# Reshaping a nanobody against a DUF736 protein

The target is a DUF736 domain-containing protein, named for a domain of unknown function. The site spans several strands and their neighbouring loops, mixing hydrophobic, polar and charged side chains.

Target sequence: MATIGTFTQTDTGFSGDITTLTINAEKVSIVMVDDGTHENAPTHRVYLGKAEIGAGWAKVSTEKREYLSVKIDDPSLPAPLYARLFADEGGRTHSLIWSRTEDRSSNRSAGARPGRRRQG

Starting nanobody: QVQLVESGGGMVQPGGSLRLSCAASGFPFHLFDMSWVRRAPGKGPEWVSTIRFVEGTTNYADSVKGRFTISRDNAKNTLYLQMNSLKPEDTALYYCAATYLGSLPLHWGQGTQVTVSS

The two are predicted to dock like this:
Amino acid sequence: MATIGTFTQTDTGFSGDITTLTINAEKVSIVMVDDGTHENAPTHRVYLGKAEIGAGWAKVSTEKREYLSVKIDDPSLPAPLYARLFADEGGRTHSLIWSRTEDRSSNRSAGARPGRRRQG
Amino acid sequence: QVQLVESGGGMVQPGGSLRLSCAASGFPFHLFDMSWVRRAPGKGPEWVSTIRFVEGTTNYADSVKGRFTISRDNAKNTLYLQMNSLKPEDTALYYCAATYLGSLPLHWGQGTQVTVSS
């Protein structure tokens, strides 16, 4: 489990950087969208500059913490990058946290559910 | 351009009821957690209730459980607080607040006064 980015709140969502051994993306934006009339619709799109590089889904963990489930998938990547965006203590920043395997109890509804309900 | 405008406050006798409204504009209301916070005379802010956007889950301060009901209408961009069995201790300036994914509250209203008459 690793923190791969730190984001600050903006008027339209979040802005920050993503840094791994092979990724150094600056000024990544996570932008609120009103696309969803069903459970599977993303609540956010992820951009690097003008390029859309991913999407996000607002969710609640089993510990009742709100987070954003983030998928980044871009032609330059060998596989999609999955991570979770959580508020840091104090609520001033958010950390993008990656793990090699997700906890199934906290993320069993990521990406694909009918309706507007957001339970795991 | 963001606005949160509370209304529905007033004077009421103990045991009475009021319904507060908070009209929102200038932001995607349906993506925000909405809360009521109150300030009684001589006291700091006290959280009253929250309704989450993700699950629609409601939570209440112990002092208002069973008497107050929070609700929202995303089609009208409006937050509500039904206050029943009002007590003098409920006298306060009531604010609505909008919070996004666990951040500090991003938007606040100016408040509406509730006075439970003496």
């Amino acid at each position: 489990m690793a923190t791969i980015g730190t984001f600050t709140q903006t008027d339209t969502g979040f802005s920050g950087d993503i840094t791994t051994l092979t990724i150094n993306a600056e000024k990544v934006s996570i932008v609120m969208v009103d696309d969803g009339t069903h459970e599977n619709a993303p609540t956010h799109r992820v951009y690097l500059g003008k390029a859309e590089i991913g999407a996000g889904w607002a969710k609640v963990s089993t510990e009742k913490r709100e987070y954003l489930s983030v998928k980044i998938d871009d032609p330059s990547l060998p596989a999609p990058l999955y991570a979770r965006l959580f508020a840091d203590e104090g609520g001033r920043t958010h950390s993008l946290i990656w793990s090699r395997t997700e906890d199934r109890s906290s993320n069993r509804s990521a990406g694909a559910r009918p309706g507007r309900r957001r339970q795991g | 351009q963001v606005q949160l405008v509370e209304s529905g406050g007033g004077m009421v006798q103990p045991g009475g009821s009021l319904r507060l409204s908070c009209a929102a504009s200038g932001f995607p209301f349906h993506l925000f957690d909405m809360s009521w916070v109150r300030r009684a005379p001589g006291k700091g802010p006290e959280w009253v209730s929250t309704i989450r956007f993700v699950e629609g889950t409601t939570n209440y301060a112990d002092s208002v459980k069973g008497r107050f009901t929070i609700s929202r209408d995303n089609a009208k961009n409006t937050l509500y607080l039904q206050m029943n069995s009002l007590k003098p201790e409920d006298t306060a300036l009531y604010y609505c607040a909008a919070t996004y994914l666990g951040s500090l509250p991003l938007h606040w209203g100016q408040g509406t006064q509730v006075t439970v008459s003496s």

All structures and binding effects described here come from computation, not experiment. Residues are numbered sequentially along each chain, without an antibody numbering scheme. Each design is built on the running best and compared with it.

## 1. Proline 28 to isoleucine, leucine 104 to proline

In the starting nanobody, Pro28 in CDR1 rests on target Met32, and Leu104 in CDR3 shares a backbone hydrogen bond with target Gly91. With both replaced, predicted affinity increases, making this the running best.

Ile28 reaches target Asp34 as well as Met32, while Pro104 lies against Gly91. Broader contact or a stiffer CDR3 could help, but the two effects cannot be separated.

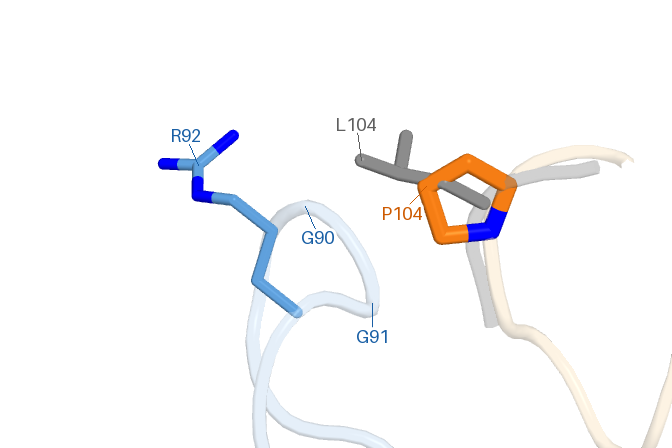
Leucine 104 to proline near target Gly90, Gly91 and Arg92, with the old side chain gray, the new one orange and the target blue. Here and below, any dashes link polar atoms that lie close in one sampled model; the text follows the consensus of the predictions, so the two can differ.

## 2. Leucine 101 to lysine

Leu101 in CDR3 touches target Phe14 and hydrogen-bonds through its backbone to target His94. Lysine is far inferior by the score, so leucine stays.

The variant has no reliable modelled placement. Putting a charge against a hydrophobic surface is a plausible cause.

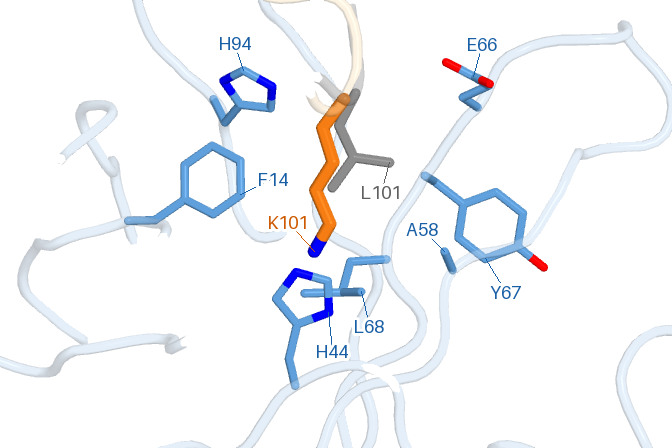
Leucine 101 to lysine, overlaid on the earlier pose, near target Phe14, Leu68 and His94.

## 3. Valine 54 to leucine

Val54 in CDR2 lies along target Ala58, Lys59 and Val60. Leucine is predicted to strengthen binding and is carried forward.

Leu54 meets the same residues, and the binder's Glu55 now touches Val60. The longer side chain may seat the loop better against this strand.

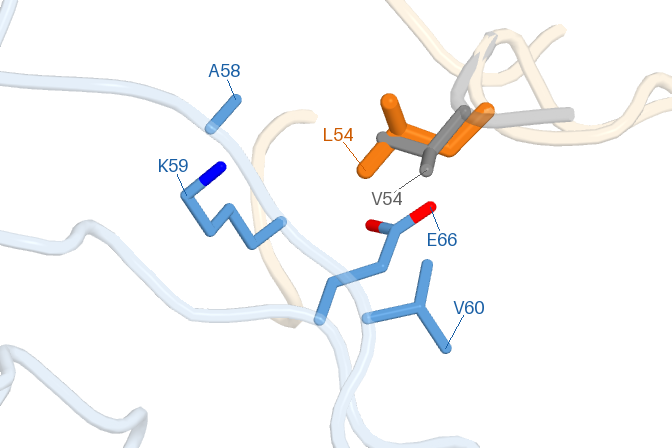
Valine 54 to leucine beside target Ala58, Lys59 and Val60.

## 4. Isoleucine 28 to arginine

In the running best, Ile28 covers target Met32, Val33 and Asp34. Predicted affinity is lower with arginine, and isoleucine remains.

Arg28 still touches Met32 and Val33 and forms a salt bridge with Asp34, while binder Glu55 leaves target Val60. The charge pair may not repay the cost of drawing arginine out of water.

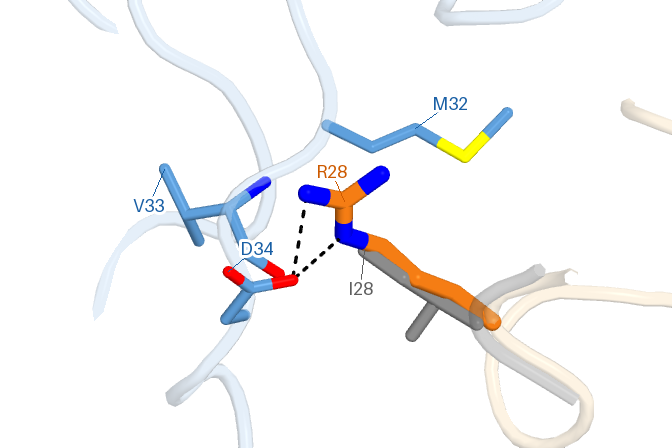
Isoleucine 28 to arginine beside target Met32, Val33 and Asp34.

## 5. Histidine 30 to phenylalanine

His30 in CDR1 hydrogen-bonds to target Asp34. The replacement is expected to reduce affinity and is dropped.

Phe30 leans on Asp34, but its ring cannot make that bond. The carboxylate probably prefers a polar partner.

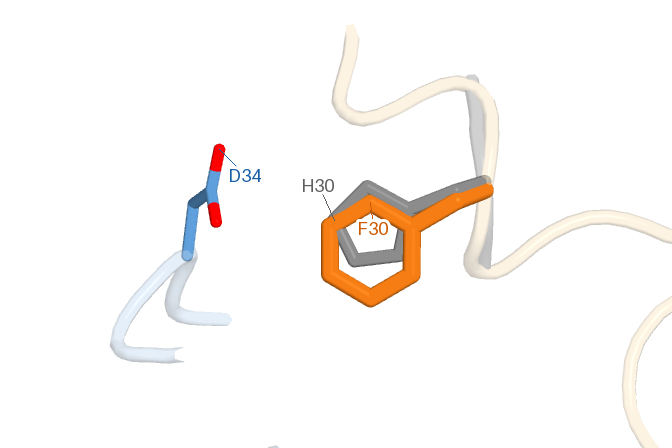
Histidine 30 to phenylalanine next to target Asp34.

## 6. Aspartate 33 to tyrosine

Asp33 in CDR1 sits near target Glu66, another negative charge. With tyrosine, predicted affinity decreases sharply, so aspartate stays.

Tyr33 contacts Glu66, but binder Arg52 no longer rests on Glu66 or bonds to the backbone of target Lys64. Binder Glu55 also loses target Val60. Aspartate may help position Arg52, outweighing the apparent repulsion.

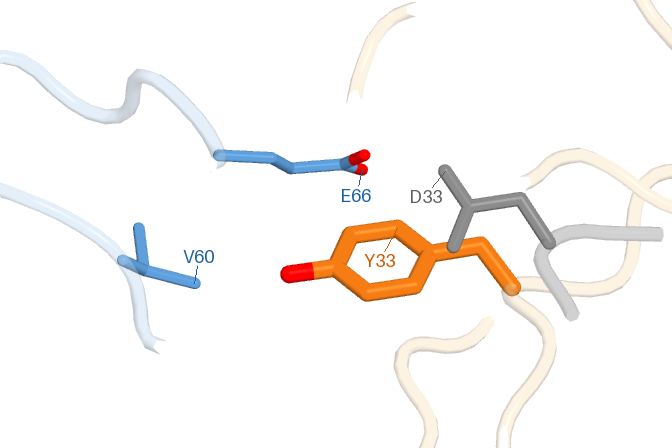
Aspartate 33 to tyrosine with target Val60 and Glu66.

## 7. Aspartate 33 to phenylalanine, glycine 102 to aspartate

Asp33 lies near target Glu66, while Gly102 in CDR3 only grazes target Glu66, Ala87 and Gly91. The pair is predicted to weaken binding greatly, and neither is kept.

Phe33 touches Glu66, and Asp102 brings a new negative charge beside it. Binder Leu101 gains target Tyr67, but CDR2 loses contacts with target Ala58, Val60 and Glu66. Repulsion, a disturbed CDR2 or both could be responsible.

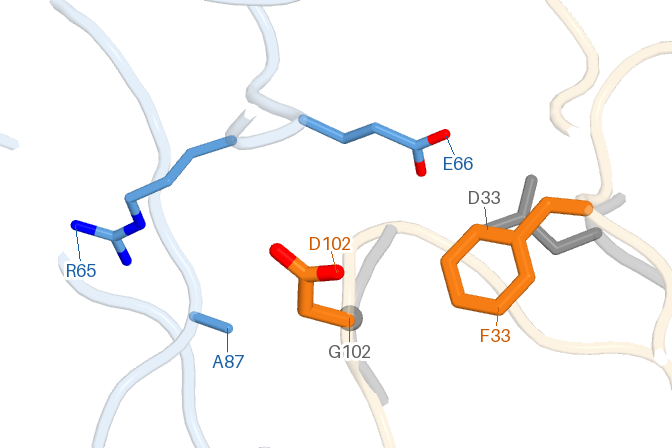
Glycine 102 to aspartate and aspartate 33 to phenylalanine, with target Arg65, Glu66 and Ala87.

## 8. Histidine 30 to lysine, leucine 31 to valine

His30 bonds to target Asp34, and its neighbour Leu31 spans target Met32 and Thr43. Predicted affinity is much lower for this design, which is set aside.

Lys30 makes a salt bridge with Asp34, while the shorter Val31 reaches only Met32. Losing Thr43 may matter, though lysine could also be a poor substitute for the compact histidine ring.

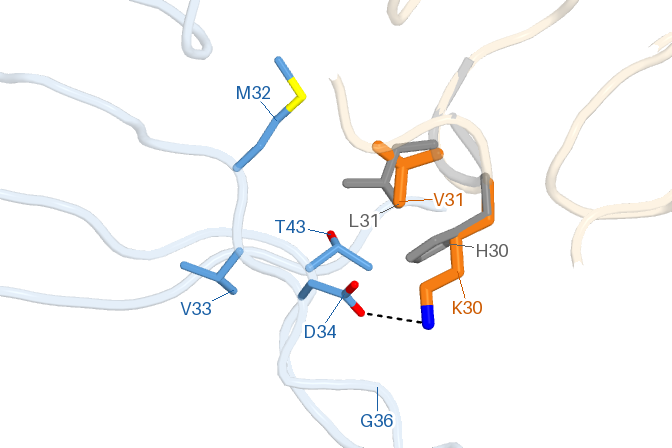
Leucine 31 to valine and histidine 30 to lysine, near target Met32, Asp34 and Thr43.

## 9. Phenylalanine 53 to isoleucine

Phe53 in CDR2 rests against target Ala58. Isoleucine is inferior by the score, leaving the running best unchanged.

Ile53 only skims Ala58 and target Glu66, and binder Leu54 loses Ala58 too. A flat ring seems to fill this space better than a smaller, branched side chain.

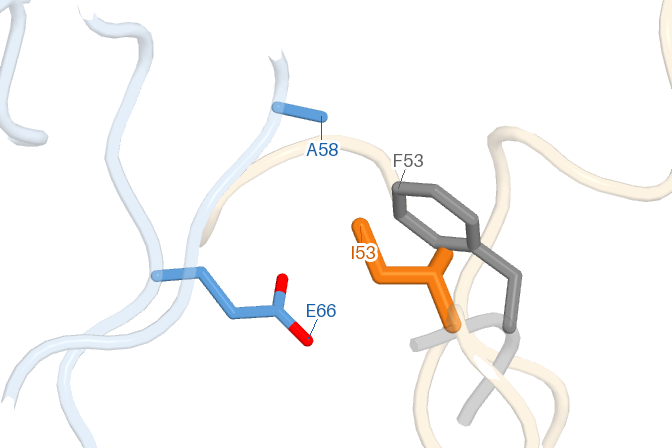
Phenylalanine 53 to isoleucine with target Ala58 and Glu66.

## 10. Aspartate 33 to arginine, proline 104 to serine

Asp33 is close to target Glu66, and Pro104 sits against target Gly91. Together the replacements are expected to reduce affinity, so both are dropped.

Arg33 forms a salt bridge with Glu66, which binder Phe53 also touches, but Ser104 finds no lasting contact. Binder Arg52 loses its Lys64 bond and Glu66 packing, and Leu54 leaves target Ala58. These losses may outweigh the new charge pair, though neither replacement can be blamed alone.

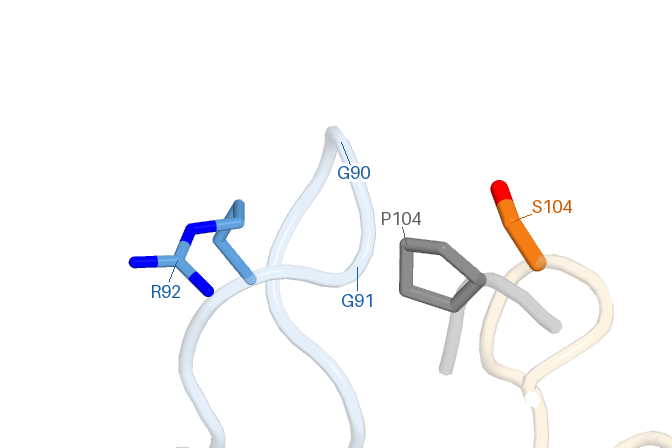
Proline 104 to serine beside target Gly90, Gly91 and Arg92.

## 11. Tyrosine 100 to phenylalanine

Tyr100 in CDR3 nestles among target Gln9, Phe14, Met32 and His44, hydrogen-bonding to the last. Predicted affinity decreases with phenylalanine, which is not kept.

Phe100 retains most of the packing but loses Gln9 and the His44 bond. Binder Glu55 gains a salt bridge to target Lys64, and Leu101 reaches target Tyr67, apparently without making up for the missing polar group.

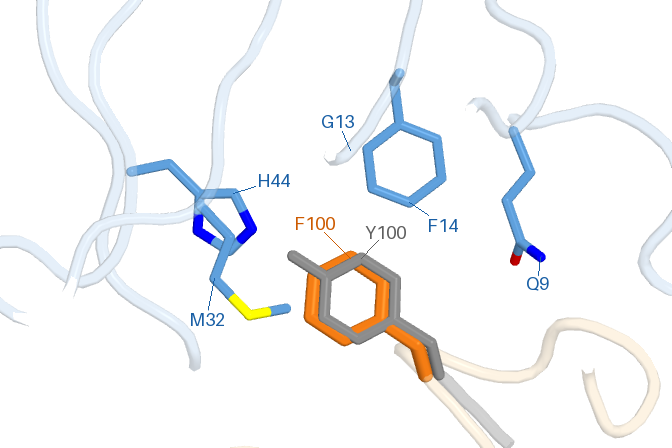
Tyrosine 100 to phenylalanine among target Gln9, Phe14, Met32 and His44.

## 12. Tyrosine 100 to glutamine

This design replaces the same Tyr100, with its bond to target His44 and contacts with Gln9, Phe14 and Met32. Predicted affinity is higher, and glutamine joins the running best.

Gln100 still touches Gln9 and Phe14, and hydrogen-bonds to Gln9 and the backbones of target Thr10 and Gly13. Binder Leu106 gains target Asp11, while Ser103 loses its bond to Gln9. An amide, being both donor and acceptor, likely suits this loop's backbone.

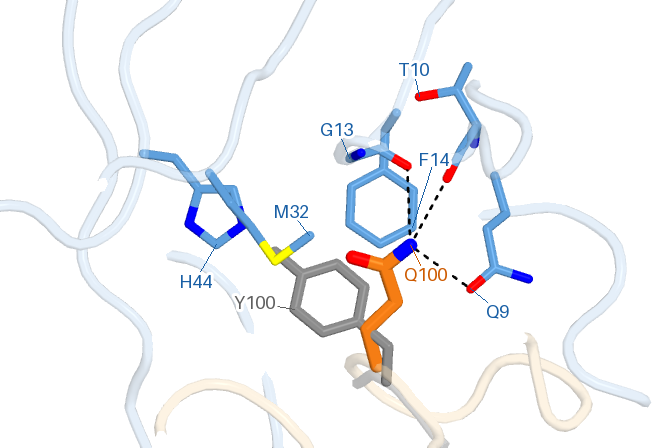
Tyrosine 100 to glutamine among target Gln9, Thr10, Gly13 and Phe14.

## 13. Arginine 52 to glycine, leucine 106 to isoleucine

Arg52 in CDR2 bonds to the backbone of target Lys64 and forms a salt bridge with target Glu66. Leu106 in CDR3 touches target Gln9 and Asp11. The pair is predicted to weaken binding and is discarded.

Gly52 hardly reaches Glu66, and Ile106 keeps only Gln9, although binder Gln100 gains target Met32. Losing arginine's polar contacts is a plausible cost, but the Asp11 contact may count too.

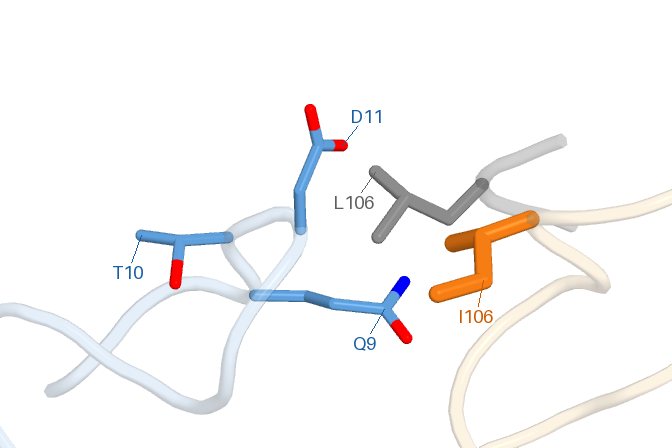
Leucine 106 to isoleucine near target Gln9, Thr10 and Asp11.

## 14. Phenylalanine 53 to tyrosine

The ring of Phe53 lies on target Ala58. Adding a hydroxyl is expected to reduce affinity substantially, so phenylalanine stays.

Tyr53 makes only glancing contact with Ala58, while binder Leu101 gains target Glu66 and Tyr67. As with isoleucine, a poorer fit at Ala58 may contribute, though the contacts do not explain so large a drop.

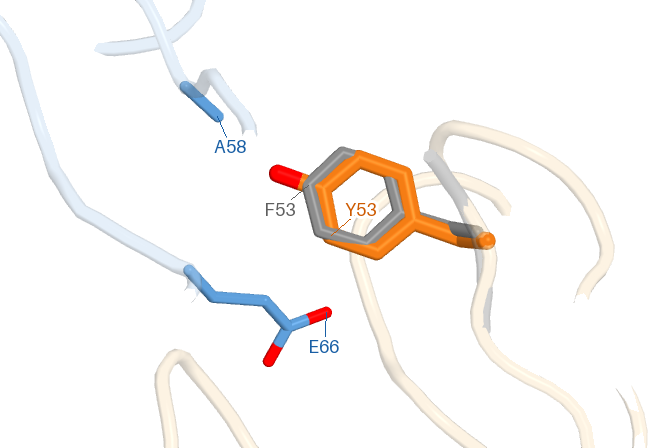
Phenylalanine 53 to tyrosine beside target Ala58 and Glu66.

## 15. Leucine 54 to valine, glutamine 100 to glycine

Leu54 lines target Ala58, Lys59 and Val60, while Gln100 bonds to target Gln9, Thr10 and Gly13. This design is far inferior by the score and is not carried forward.

Val54 keeps the same partners, but Gly100 merely brushes target Gln9 and Glu66. Binder Leu106 loses target Asp11, although Leu101 and Ser103 gain contacts. Losing glutamine's bonds probably compounds the return to the less favored valine.

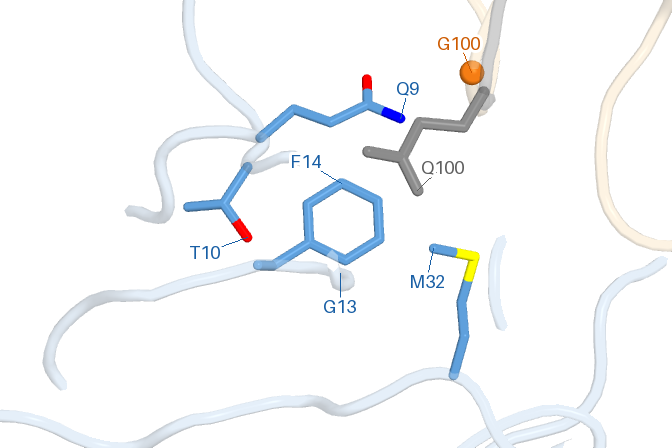
Glutamine 100 to glycine among target Gln9, Thr10, Gly13 and Phe14.

## 16. Aspartate 33 to lysine

Asp33 still sits near the like-charged target Glu66. Predicted affinity is far lower with lysine, and aspartate is retained.

Lys33 scarcely meets Glu66, and binder Leu101 gains target Tyr67. Binder Arg52 loses its packing against Glu66, as in every design that changes position 33, which again suggests that aspartate supports it.

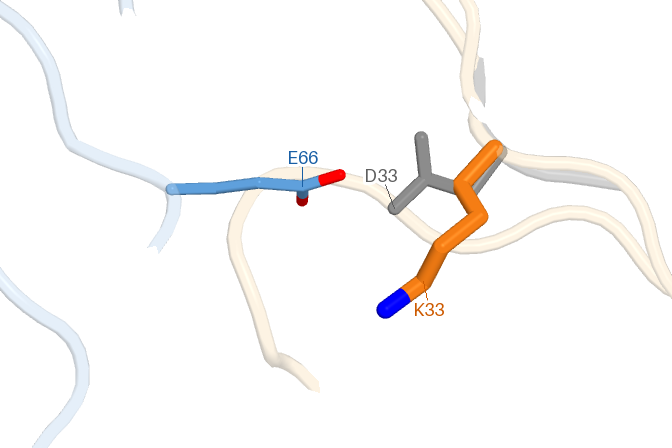
Aspartate 33 to lysine next to target Glu66.

## 17. Glycine 102 to tyrosine

Gly102 makes only faint contact with target Glu66, Ala87 and Gly91. With tyrosine, predicted affinity is about unchanged, and the running best stands.

Tyr102 lies against target Arg65, Glu66 and Ala87 and bonds to the Glu66 backbone. Among other shifts, binder Arg52 loses its Lys64 bond and Glu66 salt bridge, and Gln100 trades target Phe14 for Met32. Gains and losses appear to cancel.

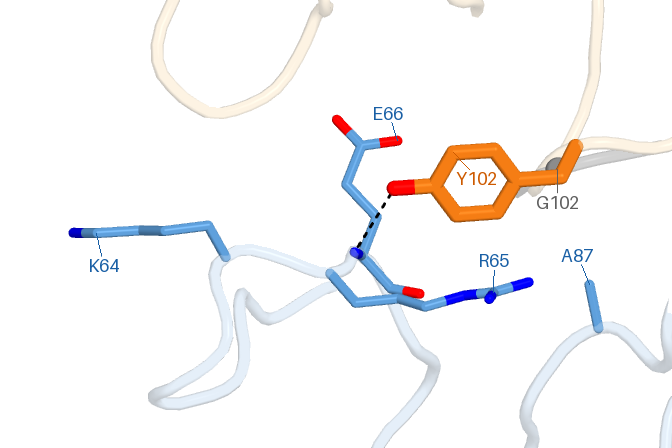
Glycine 102 to tyrosine with target Lys64, Arg65, Glu66 and Ala87.

## What this target wants

Best design overall: QVQLVESGGGMVQPGGSLRLSCAASGFIFHLFDMSWVRRAPGKGPEWVSTIRFLEGTTNYADSVKGRFTISRDNAKNTLYLQMNSLKPEDTALYYCAATQLGSPPLHWGQGTQVTVSS

It carries proline 28 to isoleucine, valine 54 to leucine, tyrosine 100 to glutamine and leucine 104 to proline. Its predicted affinity is far higher than the starting nanobody's, and its interface is modelled with confidence.

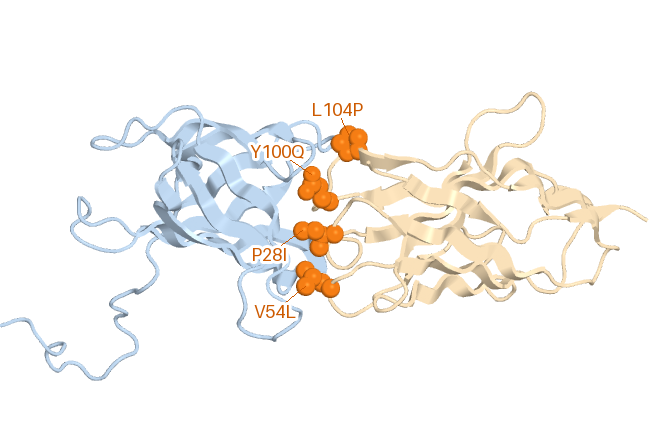
The final complex, with the target pale blue, the binder pale orange and the replaced side chains as orange spheres.

The predictions favor hydrophobic side chains in all three binder loops. Ile28, Leu31 and Phe32 gather around target Met32, Phe53 and Leu54 meet the target strand at Ala58, and Leu101 sits on target Phe14 and Leu68. Pro104 and Leu106 extend the CDR3 contact.

They also favor well-placed polar groups: His30 at target Asp34, Gln100 at the target's Gln9 to Gly13 stretch, and Arg52 at target Lys64 and Glu66, with Asp33 left in place.

They disfavor positive charge at binder positions 28 and 101, large or basic residues at 33, isoleucine or tyrosine at 53, and removing the hydrogen-bonding groups at 30 and 100. On this surface, a new salt bridge alone is no sign of higher predicted affinity, so weigh it against the contacts it displaces.